Designing a minibinder against an ECF sigma-24 subunit

How does a small protein cover a surface where oily and aromatic side chains lie among charged ones? It has to shield the nonpolar groups from water without stranding a charge or crowding its partner. That is the problem posed by this largely helical site on the RNA polymerase sigma-24 subunit, ECF subfamily, from Oscillospiraceae. All structures and binding effects here are inferred by computation, not observed.

The target sequence: MEDQQIIEMYLQRNENAVVHTERKYTKYCRTIAKHILHIPEDADEAINETWLAAWNSIPPHIPECLQTFLGKLTRNISLKRVRSDKAIKRGADEVRVIYDEVAEWLRSDQNVEQQVSEQALAEEIEHFLENISDTERNLFVRRYWYMQSISEIAENHGFSESKVKSMLFRTRKKLYAKLKKENYL

The starting binder, 63 residues long: MSKRVWKLVVKDLVKFFRAAAEVPRAGDLTEEAFEKVHLQHVENMKETMEKIEKVRAEEAAEQ

Structure prediction before any mutation:
């Protein structure tokens, strides 16, 4: 469907305008959002917000180029989400908390650090992650790889912060015990 | 997340854990050492996200 036809649907308040916009422009908008947000799930949320913003903006806005307009919306929405999620200092503070969580595991310490290859350790962690629940695994990856805050993780899973903290603590203890028993720590 | 994808994630996790373990524990953790570990992890994660996109595209094409 041509962009002018889609714009006319917006002006007529025809909700099918959004359907055609999604079908034609999702891949384009996702590329923009991923460049800014880095996490695919957050990019998909920004894209969904883009569709609503277009619906509420057209009218009274009548874009000369629909693609450029949608790109600007997606970029602005993605940047707003970056600012509302984390200040750089708040993100740095969270990484420090995460570092402290893992540093106590790893400081035990002098007898293992030079004897265990990265590959052997990776295989053991892979085995551990295969044998915990999908929920436990997803929380662990979001925390320690994505460096997400407890609050972000709780929102993404519909859990309380207390539940997230408790699950992460138990998962960390299980991993530490496994690594210590098998002489990787 | 597929097994191919989270294997890439685990490689980054191990690099981060190893780097964290190498920061001195004799009571002298400098801000500079901590920042270097953090920045390296961020760089690793960005590279791994690109690899994950390729894997996901390959898996989608196999469907």
């Amino acid at each position: 469907m041509e962009d002018q036809q889609i714009i006319e649907m917006y002006l007529q308040r025809n909700e099918n305008a959004v359907v055609h916009t999604e079908r034609k422009y999702t891949k384009y908008c996702r590329t923009i959002a991923k460049h800014i947000l880095h996490i695919p799930e957050d990019a998909d949320e920004a894209i969904n917000e883009t569709w609503l913003a277009a619906w509420n903006s057209i009218p009274p806005h009548i874009p000369e180029c629909l693609q450029t307009f949608l790109g600007k919306l997606t970029r602005n929405i993605s940047l707003k989400r970056v600012r509302s999620d984390k200040a750089i200092k708040r993100g740095a503070d969270e990484v420090r908390v995460i570092y402290d969580e893992v540093a106590e595991w790893l400081r035990s310490d002098q007898n293992v650090e030079q004897q265990v290859s990265e590959q052997a350790l990776a295989e053991e962690i892979e085995h551990f992650l295969e044998n915990i629940s999908d929920t436990e695994r997803n929380l662990f990856v979001r925390r320690y790889w994505y460096m997400q805050s407890i609050s972000e993780i709780a929102e993404n899973h519909g859990f309380s912060e207390s539940k997230v903290k408790s699950m992460l603590f138990r998962t960390r203890k299980k991993l530490y015990a496994k690594l210590k028993k098998e002489n990787y720590l | 997340m597929s097994k191919r994808v989270w294997k890439l994630v685990v490689k980054d996790l191990v690099k981060f854990f190893r780097a964290a373990a190498e920061v001195p524990r004799a009571g002298d953790l400098t801000e500079e050492a901590f920042e270097k570990v953090h920045l390296q992890h961020v760089e690793n994660m960005k590279e791994t996200m690109e690899k994950i996109e390729k894997v996901r595209a390959e898996e989608a094409a196999e469907q």

The binder meets the target with two helices joined by a loop. We compare each variant with the baseline, meaning the best design so far. Swaps are always in the binder, and the residues they touch belong to the target.

1. We begin with M45→W in the second helix, where methionine rests against the target's W145 and Y146. Computed binding goes down, so methionine stays. The tryptophan touches V82 and W145 but leaves Y146, and the binder's H41 loses its contact and hydrogen bond with W145. The bulky ring probably disturbs its neighbor's fit.

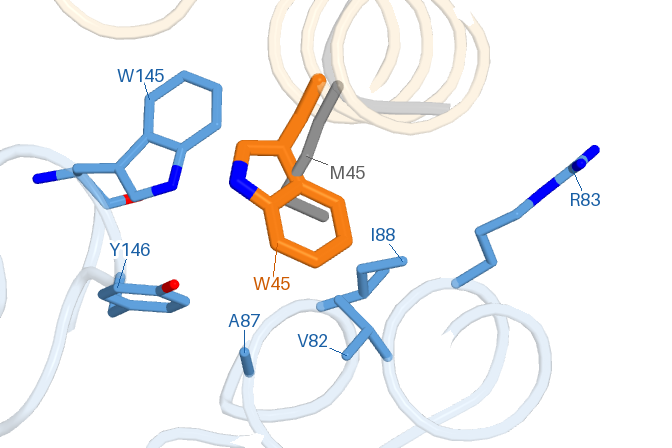
M45→W near V82, W145 and Y146, with the old binder overlaid on the new pose, the old side chain gray, the new one orange and target residues blue. These views use one predicted model apiece and draw its polar contacts as dashes; some don't hold up in repeat predictions, and the text doesn't count them.

2. Two swaps come together in the first helix, L13→F and V14→N. The leucine touches Y144 and W145, and the valine touches E118, L121 and A122. The predicted loss is large, and neither is kept. Phenylalanine meets I125, F140 and Y144 but gives up W145, while asparagine lies against L121 and A122. Ring crowding or a polar amide on a nonpolar patch could be responsible; we cannot separate the two.

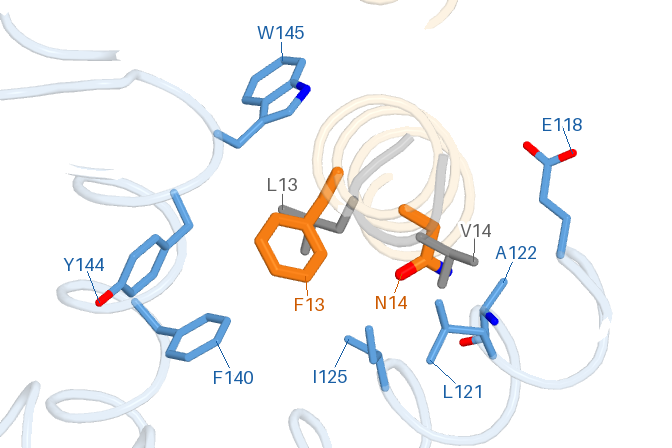
L13→F and V14→N with the target's L121, A122, F140, Y144 and W145.

3. Near the start of the first helix, W6→L replaces a tryptophan that leans on L129. Predicted binding is improved, and this variant becomes the baseline. Leucine retains L129 and adds E130 and R137, while the binder's K3 also reaches E130. The smaller side chain seems to settle more easily among these residues.

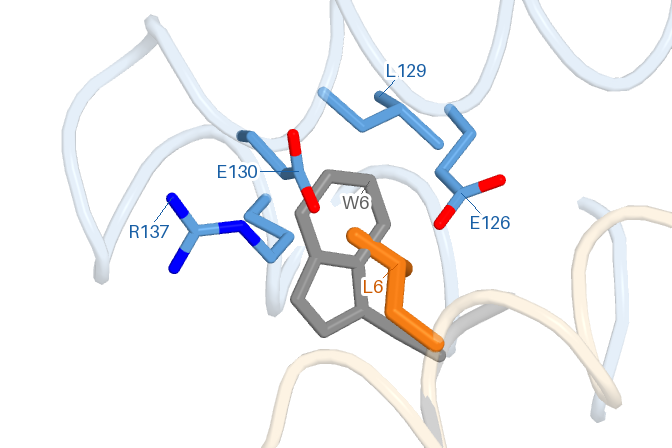
W6→L among the target's L129, E130 and R137.

4. H41→D changes a second-helix histidine that touches W145 and M147 and hydrogen-bonds to the W145 backbone. The swap is predicted to weaken binding and is dropped. Aspartate only grazes M147. The likely cost is lost contact, along with a charge placed beside a nonpolar surface.

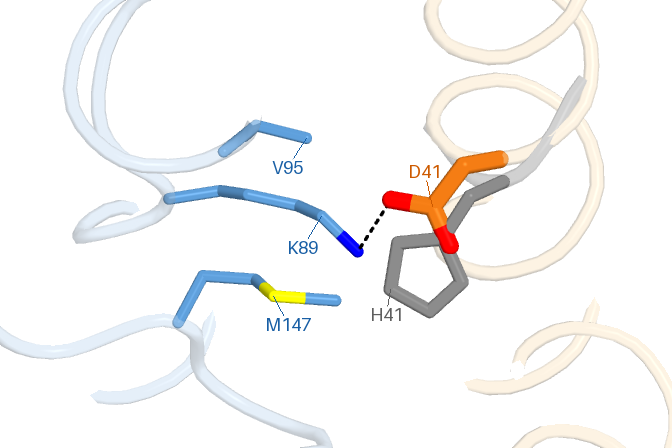
H41→D near the target's K89, V95 and M147.

5. In the loop, L29→P replaces a leucine that now lies against R96. Predicted binding is unchanged, and the baseline stands. Proline makes no lasting contact with the target, which suggests that the leucine's contact contributes little.

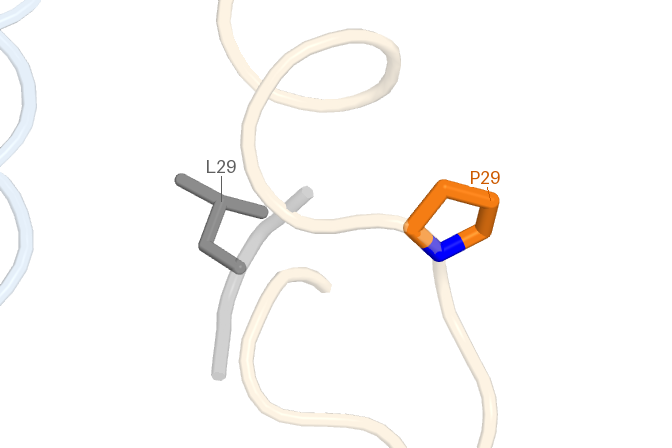
L29→P, with no target residue near enough to draw.

6. At the same position, L29→V puts a shorter branched side chain in place of the leucine touching R96. The predicted effect is neutral, so leucine remains. Valine also has no stable partner, and the position appears tolerant.

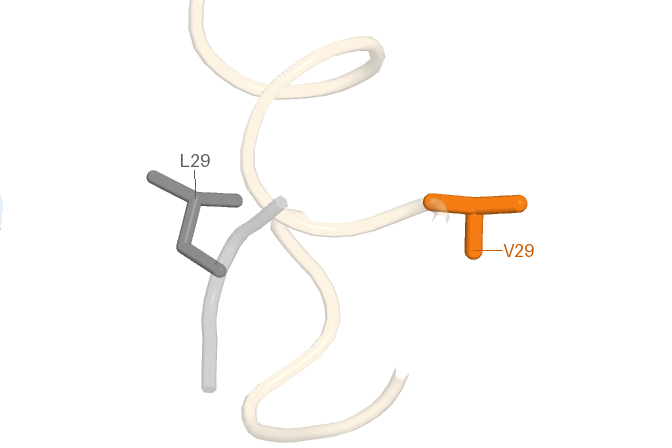
L29→V, with no target residue within drawing range.

7. Next come K7→L and F17→M in the first helix. The lysine touches E126, while the phenylalanine sits among V102, W105, L106, I125, F140 and Y144. Computed binding holds level, and the pair is set aside. The binder shifts, with leucine meeting A122, E123 and E126 and methionine keeping only W105 and L106. New contacts, including a hydrogen bond from the binder's K11 to Q119, may offset the missing ring.

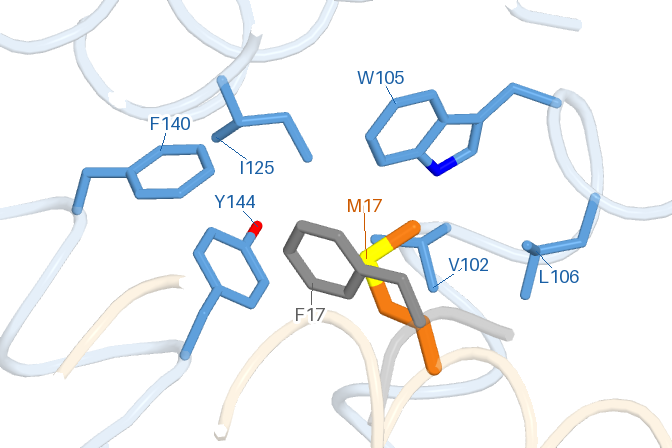
F17→M among the target's V102, W105, L106, I125, F140 and Y144.

8. A20→D introduces a charge where a first-helix alanine touches V102. There is no predicted gain or loss, and we keep the baseline. In a shifted pose, aspartate hydrogen-bonds to Y99, but the binder's F17 parts from W105 and I125. These changes plausibly cancel.

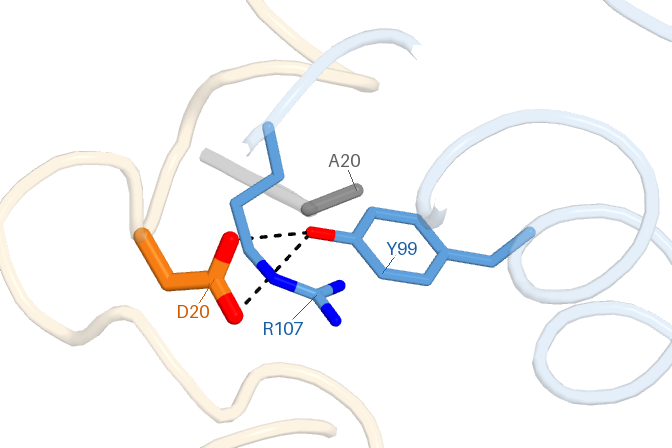
A20→D beside the target's Y99 and R107.

9. This variant alters both helices, with V14→L and H41→I. The valine touches E118, L121 and A122; the histidine touches M147 and W145 and bonds to the latter's backbone. Predicted binding stays about the same, and neither swap is adopted. Leucine trades E118 for I125, while isoleucine retains just M147. Perhaps a nonpolar residue replaces histidine more comfortably than aspartate does, or perhaps the leucine masks a loss.

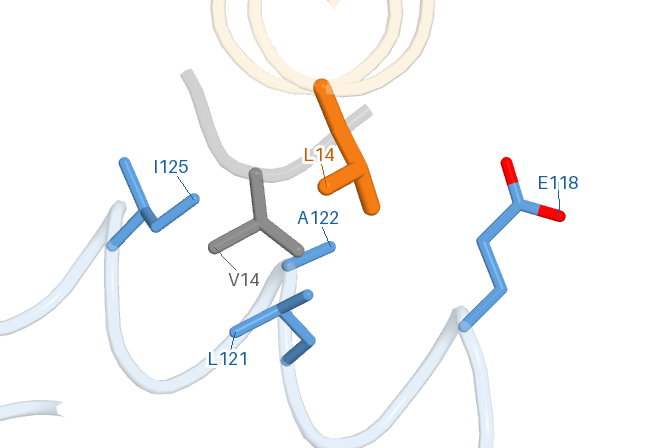
V14→L with the target's E118, L121, A122 and I125.

10. V9→I slightly enlarges a first-helix residue resting on V141 and W145. Computed binding is steady, so valine stays. Isoleucine has the same partners, and its extra carbon apparently adds little.

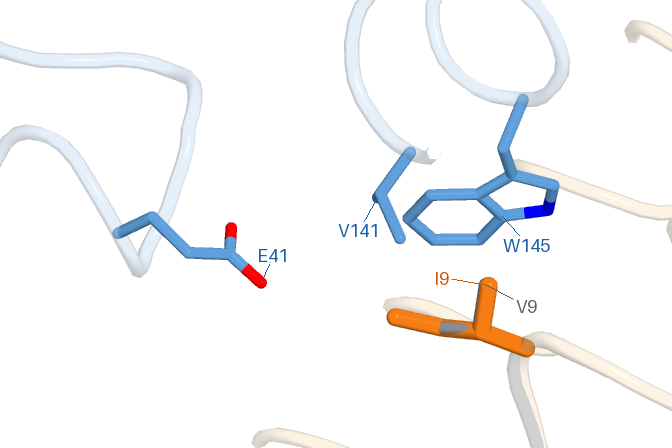
V9→I next to the target's V141 and W145.

11. In the second helix, E43→W replaces a glutamate with no regular partner on the target. The predicted effect is neutral, leaving the baseline in place. Tryptophan does reach I36, but that contact may be too peripheral to matter.

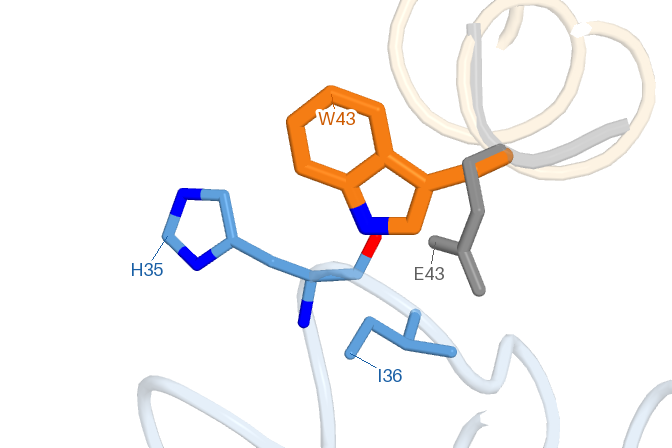
E43→W near the target's H35 and I36.

12. With A20→L we return to the alanine touching V102. Computed binding goes up, and the swap joins the baseline. The binder moves, bringing leucine against Y99 and L106, its own L13 against F140 and its F16 against V95, while V102 is released. Since aspartate here is neutral, the benefit probably comes from a larger nonpolar side chain and the repacking around it.

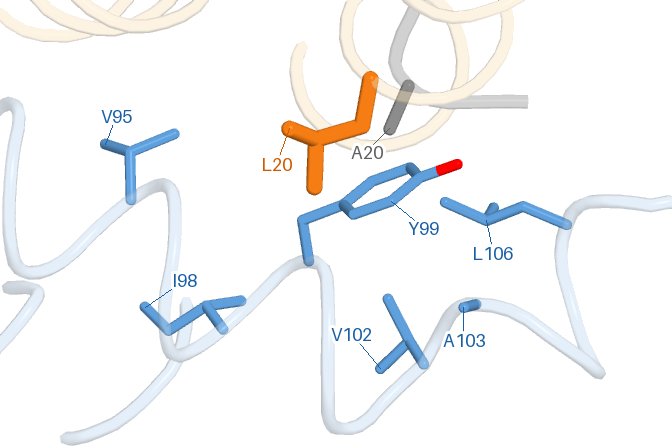
A20→L among the target's Y99, V102 and L106.

13. M45→W now appears on the updated baseline, where methionine still touches W145 and Y146. Predicted binding is unchanged, and the swap is not retained. This time tryptophan keeps both partners and adds I88, and the binder's H41 holds its hydrogen bond. The cost of this ring evidently depends on the surrounding pose.

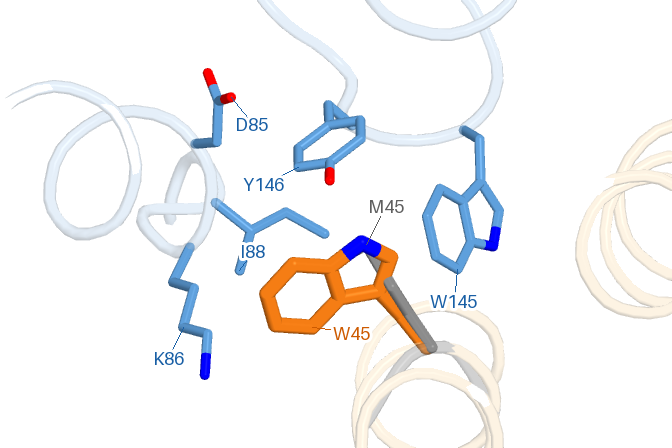
M45→W with the target's I88, W145 and Y146.

14. L13→V shortens the first-helix leucine lying against F140, Y144 and W145. Computed binding is about the same, and leucine remains. Valine loses F140 but keeps Y144 and W145, which may be enough for this position.

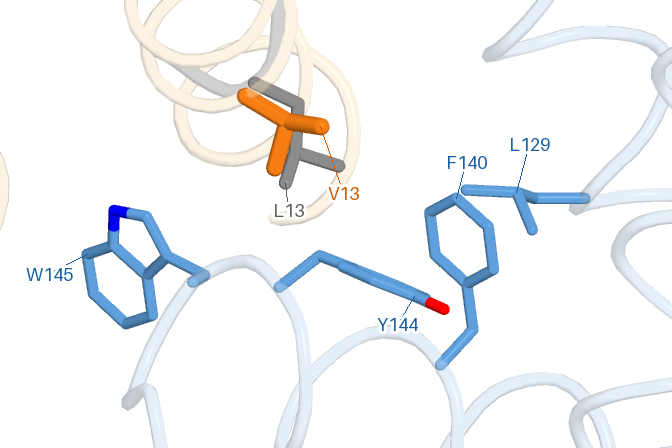
L13→V beside the target's F140, Y144 and W145.

15. P24→E and K46→A arrive together. The proline, late in the first helix, touches Y99; the lysine, in the second, has no persistent target contact. The result is a predicted gain, and both enter the baseline. Glutamate hydrogen-bonds to Y99, lies along L106 and R107, and makes a backbone hydrogen bond with Q110. Alanine meets L79, while the binder's M45 reaches I36 and its M49 reaches I32 and H35. Removing proline may favor the helix, and trimming lysine may allow a closer approach, but neither swap is tested alone.

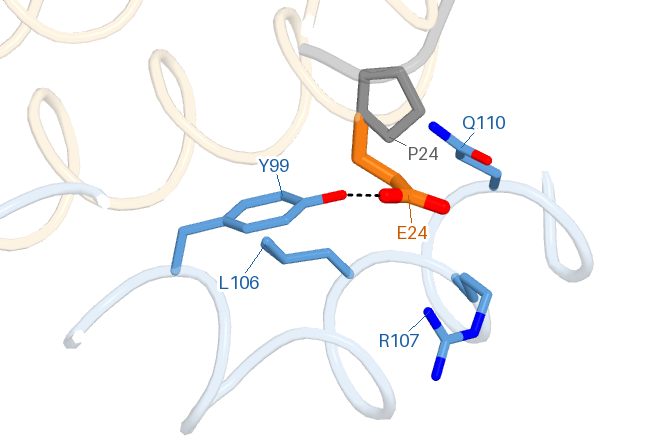
P24→E among the target's Y99, L106, R107 and Q110.

16. E24→R reverses the charge of the residue engaging Y99, L106, R107 and Q110. Predicted binding is unchanged, so glutamate stays. Arginine loses the hydrogen bonds but still lies against Y99, L106 and R107. We can infer that neither those bonds nor the negative charge is essential.

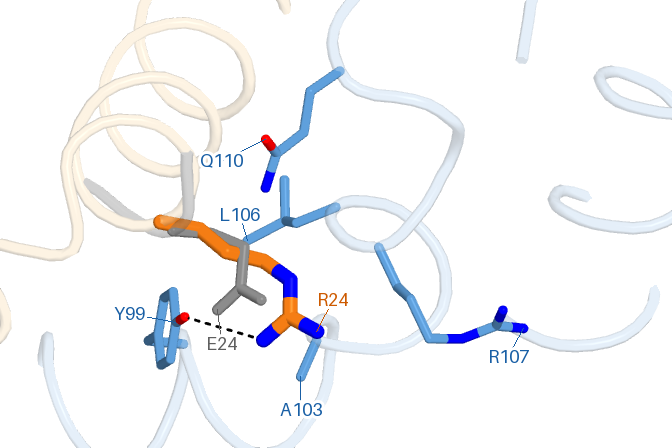
E24→R among the target's Y99, L106, R107 and Q110.

The best design of the series is variant 15, which carries W6→L, A20→L, P24→E and K46→A. Its predicted binding is far better than that of the start, and its interface is modelled with confidence.

Its sequence: MSKRVLKLVVKDLVKFFRALAEVERAGDLTEEAFEKVHLQHVENMAETMEKIEKVRAEEAAEQ

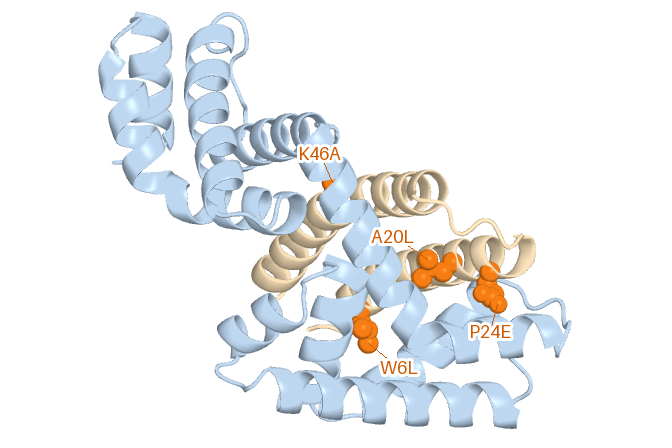
The final complex, with the target pale blue, the binder pale orange and the side chains that differ from the start as orange spheres.

So what does this target want from a binder? The predictions favor a nonpolar face along the first helix, with leucine over tryptophan at position 6, against the target's L129, and leucine over alanine or aspartate at 20, against Y99 and L106. Between them, branched aliphatic residues at 9, 13 and 14 and the rings of F16 and F17 cover the target's hydrophobic surface, although methionine at 17 is tolerated in a paired swap.

On the second helix, the models favor keeping H41 and M45 around the target's W145, which the binder's D12 also engages from the first helix. They favor alanine at 46 together with a long side chain of either charge at 24. Position 29 is permissive, and extra bulk at 9, 43 or 45 brings no predicted gain. The predictions advise against aspartate at 41, against tryptophan at 45, which is neutral at best, and above all against phenylalanine at 13 combined with asparagine at 14.